# Shaping a minibinder around a tyrosine on a YdhG-like protein

A tyrosine sits on a loop of this target, a bacterial YdhG-like domain-containing protein. Its ring offers a broad surface for packing, and its hydroxyl can give or accept a hydrogen bond. The starting design, a helical minibinder of 64 residues, gathers side chains around it and lays its fourth helix across the neighbouring strands.

Target sequence: MTIIANYIRQQPQHQTQLTEIYQAILAVVPQETTEKIAYGMPTFYLNGNLVHFAAAKQHLGFYPTPSAIQRFSKELRPFKTSKGAIQFPYTQELPLSLIQEIVKFRVQENMKTGSH

Starting binder: SRYEYYFRFLLSGETDPDERRLLRQIIAAIERNGTTDPEVLAKYVDDPAQFYVAYGPVEDKYLN

Predicted structure:
Amino acid sequence: MTIIANYIRQQPQHQTQLTEIYQAILAVVPQETTEKIAYGMPTFYLNGNLVHFAAAKQHLGFYPTPSAIQRFSKELRPFKTSKGAIQFPYTQELPLSLIQEIVKFRVQENMKTGSH
Amino acid sequence: SRYEYYFRFLLSGETDPDERRLLRQIIAAIERNGTTDPEVLAKYVDDPAQFYVAYGPVEDKYLN
Repeated sequence: MTIIANYIRQQPQHQTQLTEIYQAILAVVPQETTEKIAYGMPTFYLNGNLVHFAAAKQHLGFYPTPSAIQRFSKELRPFKTSKGAIQFPYTQELPLSLIQEIVKFRVQENMKTGSH
Repeated sequence: SRYEYYFRFLLSGETDPDERRLLRQIIAAIERNGTTDPEVLAKYVDDPAQFYVAYGPVEDKYLN
């Protein structure tokens, strides 16, 4: 059981949606991407912290860094956001395609250093 | 403040030296400036992008 799978198992509610976002992220990251806990949150790591997510009381928190929130600001208009956080209410289906596009953008950001 | 206690809790369980450094910078910034305004705090940390990630859960927790 991975460190993130263990986090999900320990949550009292919403394990299905937590598993959905976990699987959606895993499907679009490179094989060398690793998992850890950072700032108390499940974290994908690829040449630095990539994205984080966590169960909050009334929403799933997604933390893709400020650059991603700025880049996807139009697509994120239906959701509550701050500089570093996006809130996905548990009462709605997760926008898994949008989440995957955000993660792909973050992969490109973390991979830019030194390659060209 | 309750934000300061949250970051101290995170620091107590953190083992990554870079993340520990960020958490200590946040705590020190709160103590010295007497504020939890993220725009002020971001000026006193080495990694403002990661500061906004770390601050996000605190904002949610105290707005709940």

The tyrosine is target Tyr39, and it meets binder Leu10, Glu19, Leu22, Gln50, Val53 and Ala54. Each trial makes one change to the best design so far and is compared with that design. All structures and binding effects described here come from computation and are not experimental measurements.

## The face of the fourth helix

The first trial, Ala54Met, is predicted to weaken binding sharply. Binder Ala54 rests its methyl group against target Tyr39, but with methionine there, the model finds no reliable placement for the binder. The longer side chain may not fit so close to the ring.

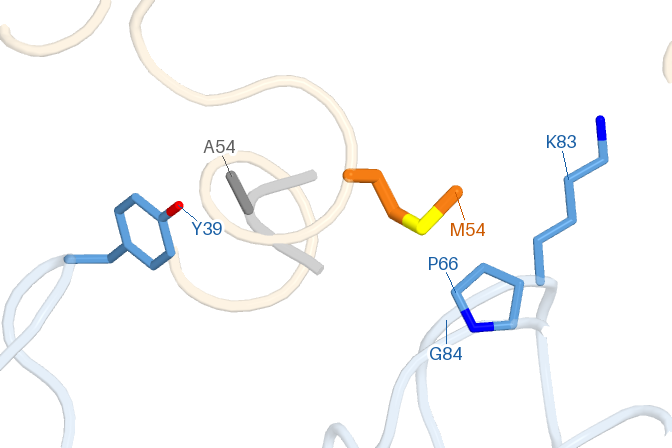
Ala54Met is shown with the old side chain in gray, the new one in orange, and target Tyr39, Pro66, Lys83 and Gly84 in blue. Only one of the repeated predictions is pictured each time, with dashes for its possible hydrogen bonds; the text goes by what most predictions agree on, which may be fewer bonds.

Farther along the helix, Asp60Leu comes out far behind in the prediction. The binder's aspartate hydrogen-bonds to target His59, Tyr63 and Gln87, a polar patch on the strands. Leucine cannot make those bonds, which probably explains why the variant has no well-defined binding position.

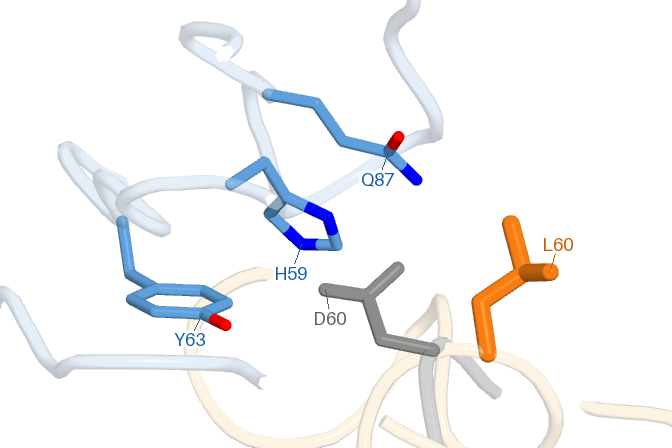
Asp60Leu is overlaid on the earlier design's pose beside target His59, Tyr63 and Gln87.

Ala49His is predicted to destabilize the complex severely. Binder Ala49 only grazes target Pro66, and the histidine variant cannot be docked with confidence. So light a contact explains little, though a bulky ring could crowd the proline.

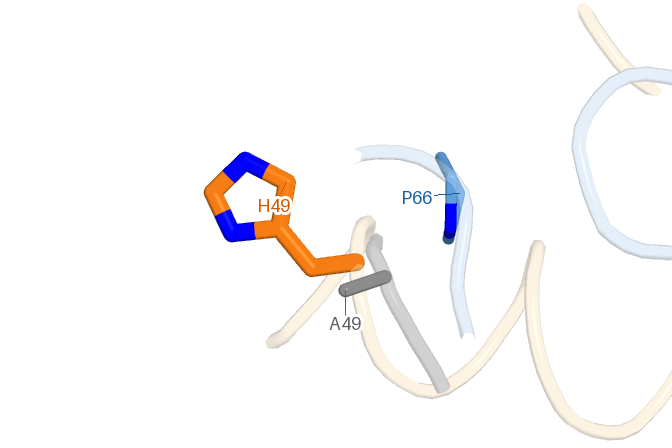
Ala49His is laid onto the earlier design's pose next to target Pro66.

## The second helix and the middle of the fourth

With Leu22Phe, the prediction is for greatly impaired binding. Binder Leu22 reaches from the second helix to lie against target Tyr39, and phenylalanine does the same. The contacts leave the loss unexplained, although a rigid ring may fit less comfortably than a branched chain.

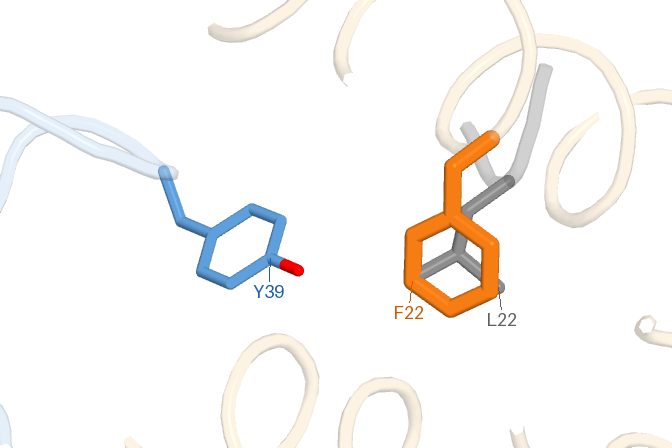
Leu22Phe is shown beside target Tyr39.

In the fourth helix, Gly56Leu falls far behind in the prediction. Binder Gly56 makes only glancing contact with target Tyr63 and Ala85, and adding leucine leaves the arrangement of the complex uncertain. A large, greasy side chain seems poorly matched to this spot beside a target loop.

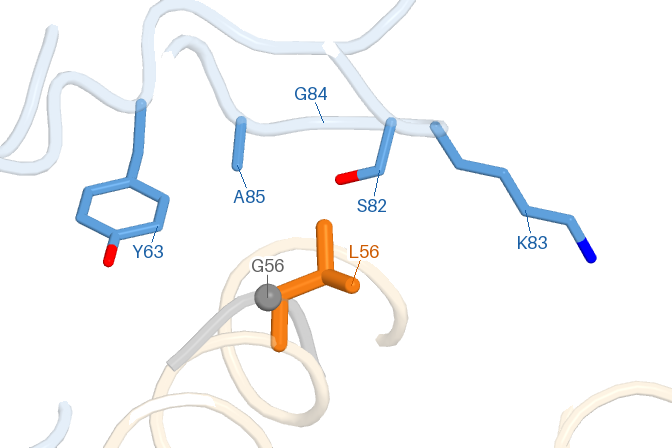
Gly56Leu is shown with target Tyr63, Ser82, Lys83, Gly84 and Ala85.

Back on the second helix, Leu22Ser is predicted to weaken binding greatly. Small, polar serine lacks the surface that leucine presents to target Tyr39, and no dependable bound structure emerges. Together with the phenylalanine result, this suggests that binder position 22 needs a hydrophobic side chain of a particular size and shape.

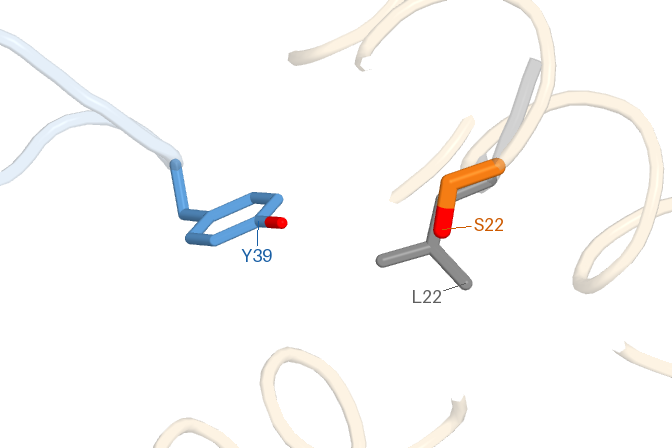
Leu22Ser is superimposed on the earlier design's pose with target Tyr39.

## Where the fourth helix meets Tyr39

Gln50Val is predicted to impair binding severely. Binder Gln50 uses its amide to hydrogen-bond with target Tyr39 and Asn49, whereas the valine variant has no convincing position on the target. Valine's side chain has no polar group, and its branching close to the backbone also suits helices poorly; either could contribute.

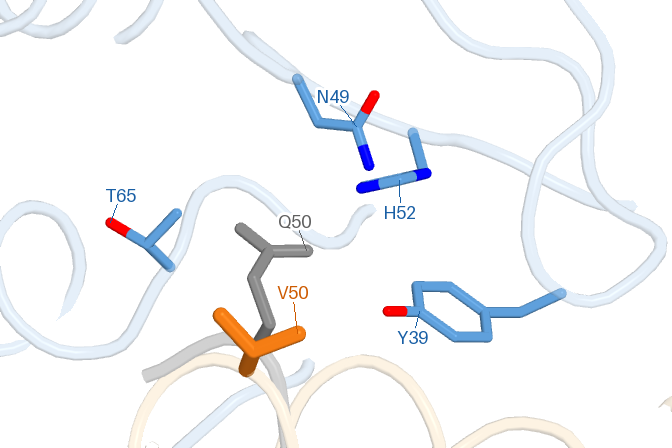
Gln50Val is shown among target Tyr39, Asn49, His52 and Thr65.

At the same position, Gln50Ser comes out far behind in the prediction. The model again fails to settle on a complex. Serine can form hydrogen bonds but is probably too short to replace those of glutamine with target Tyr39 and Asn49, so reach appears to matter along with polarity.

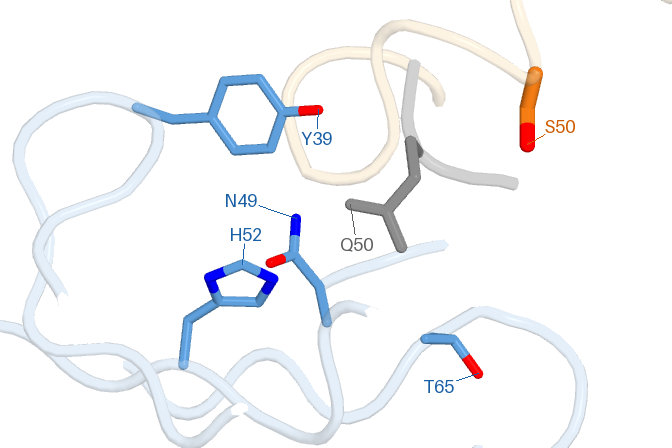
Gln50Ser is overlaid on the earlier design's pose with target Tyr39, Asn49, His52 and Thr65.

Ala54Ser is predicted to destabilize the complex by a large margin. It adds only a hydroxyl to the methyl group touching target Tyr39, yet the binder's placement becomes unreliable. Burying a polar group without a good partner may be the cost. The starting binder is still the best design so far.

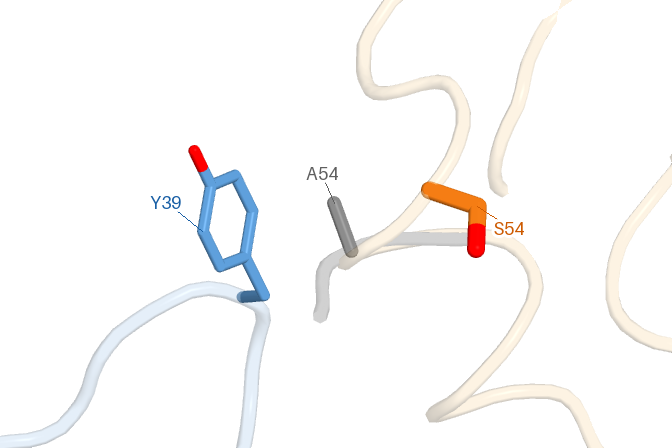
Ala54Ser is shown next to target Tyr39.

## The fourth helix's far end and the Lys83 loop

Lys61Leu is predicted to strengthen binding and is carried forward. Neither the binder's lysine nor the new leucine holds a steady contact with the target in this comparison, so contacts do not account for the gain. Leucine might help the end of the helix keep its shape.

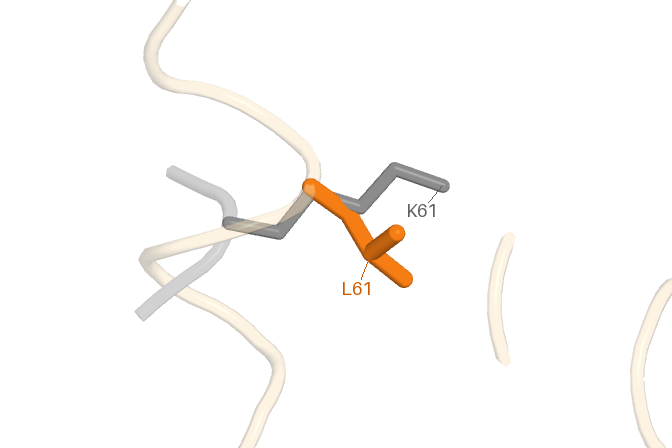
Lys61Leu is shown with no target residue close enough to be drawn.

Made on that design, Gly56Asp comes out ahead in the prediction. Where glycine only brushes target Tyr63 and Ala85, aspartate hydrogen-bonds to target Ser82 and the backbone of Gly84, and also sits snugly against Gly84. A short carboxylate is a natural partner for hydroxyls and backbone amides, which may be why it succeeds where leucine does not. The best design so far now carries Lys61Leu + Gly56Asp.

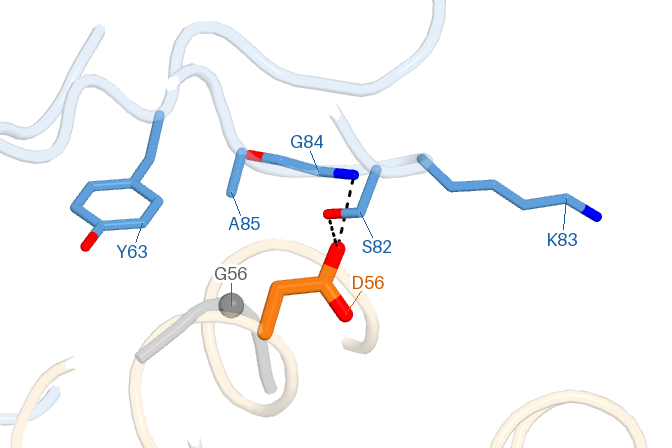
Gly56Asp is shown with target Tyr63, Ser82, Lys83, Gly84 and Ala85.

One turn back along the helix, Tyr52Glu is predicted to weaken binding. Binder Tyr52 lies against target Pro66 and Lys83, and glutamate keeps both neighbours, while binder Asp56 shifts its packing from target Gly84 to Ala85. The new carboxylate forms no salt bridge with the lysine. An aromatic ring probably covers the proline and the lysine's hydrocarbon stem better.

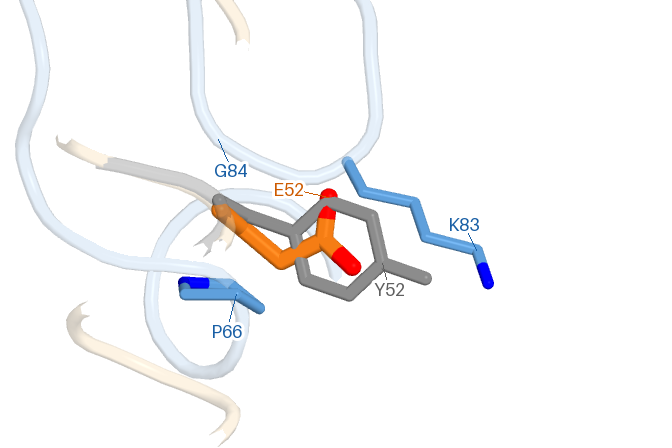
Tyr52Glu is shown beside target Pro66, Lys83 and Gly84.

Tyr52Thr brings a large predicted weakening of binding. Tyrosine's packing against target Pro66 and Lys83 gives way to a complex the model cannot resolve. Threonine is shorter than either tyrosine or glutamate and may be unable to span that surface, so the binder keeps Tyr52.

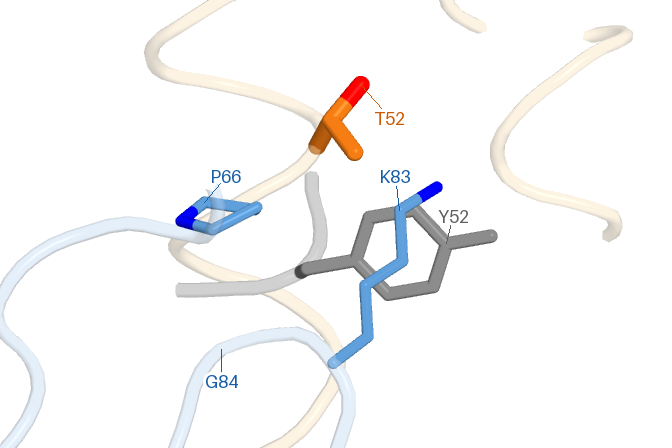
Tyr52Thr is shown with target Pro66, Lys83 and Gly84.

## The Tyr39 loop and its neighbouring strands

Ala54Lys is predicted to impair binding greatly. The binder's new lysine keeps alanine's contact with target Tyr39 and adds a hydrogen bond to it, as does binder Glu19. However, binder Glu14 loses its hydrogen bond to the Tyr39 backbone, and binder Asp16 and Glu19 lose their salt bridges to target Lys36. Making room for a long side chain appears to disturb the surrounding network. With methionine and serine also faring badly, this position seems to call for something both small and nonpolar.

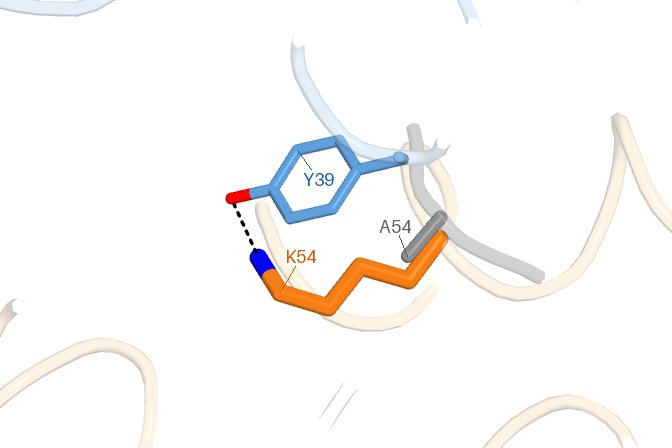
Ala54Lys is shown beside target Tyr39.

Leu61Val leaves predicted binding about the same, and leucine stays. In the best design so far, binder Leu61 now touches target Ala54 and Ala56, while the shorter valine reaches only target Ala56. The contact with target Ala54 therefore seems to contribute little.

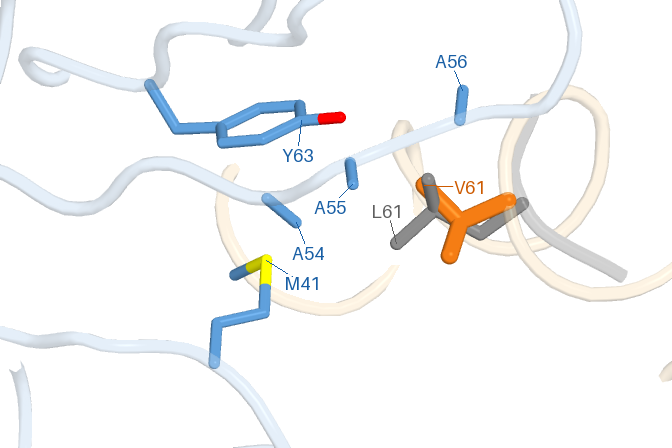
Leu61Val is shown with target Met41, Ala54, Ala55, Ala56 and Tyr63.

On the second helix, Glu19Asn is predicted to improve binding and is kept. Binder Glu19 forms a salt bridge with target Lys36, lies against target Ala38 and Tyr39, and hydrogen-bonds to target Asn49. Asparagine gives up Lys36 and Ala38, retains the other contacts and gains a hydrogen bond to Tyr39. Its shorter, neutral amide can both donate and accept, which may suit the tyrosine's surroundings better, and binder Asp16 still pairs with target Lys36.

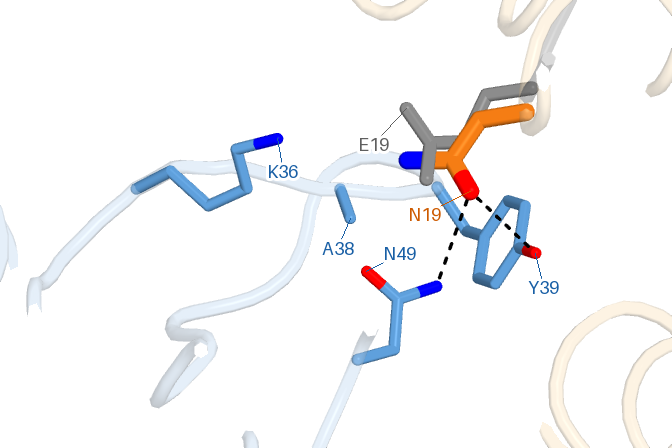
Glu19Asn is shown among target Lys36, Ala38, Tyr39 and Asn49.

## The whole interface

The best design overall carries Glu19Asn + Gly56Asp + Lys61Leu. It comes out far ahead of the starting binder in the prediction, and its interface is modelled with confidence.

Final binder: SRYEYYFRFLLSGETDPDNRRLLRQIIAAIERNGTTDPEVLAKYVDDPAQFYVAYDPVEDLYLN

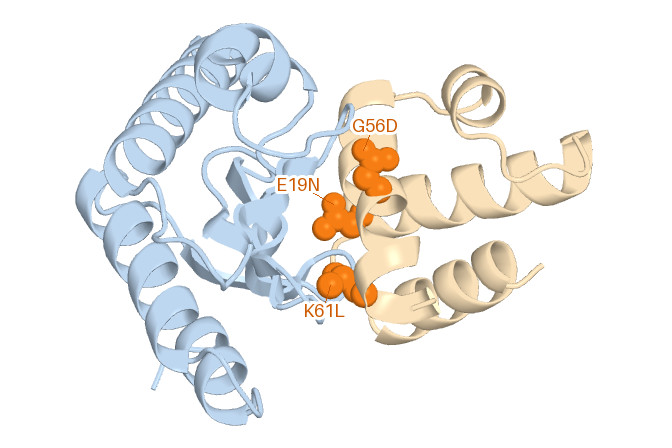
The final complex is shown with the target in pale blue, the binder in pale orange and the side chains that differ from the start as orange spheres.

The predictions favor a binder that fits closely around target Tyr39. That means a medium-sized aliphatic side chain at binder position 22, a small nonpolar one at 54, and amides at 19 and 50 that hydrogen-bond to target Tyr39 and Asn49. Binder Leu10, Leu23 and Val53 complete the packing, and binder Asp16 and Glu39 pair with target Lys36 and Lys83, though no trial tests these positions.

Along the fourth helix, they favor a small residue at binder position 49 and an aromatic one at 52, both against target Pro66. Aspartate suits position 56, facing target Ser82 and Gly84, and position 60, facing target His59 and Gln87. At binder position 61, leucine is preferred to lysine, and valine serves about equally well.

The changes to avoid, by these predictions, are added bulk at binder positions 22, 49 and 54, serine in place of the nonpolar side chains at 22 and 54, and loss of the ring at 52. Hydrophobic replacements at 50, 56 and 60 are also disfavored, as is a shorter polar side chain at 50.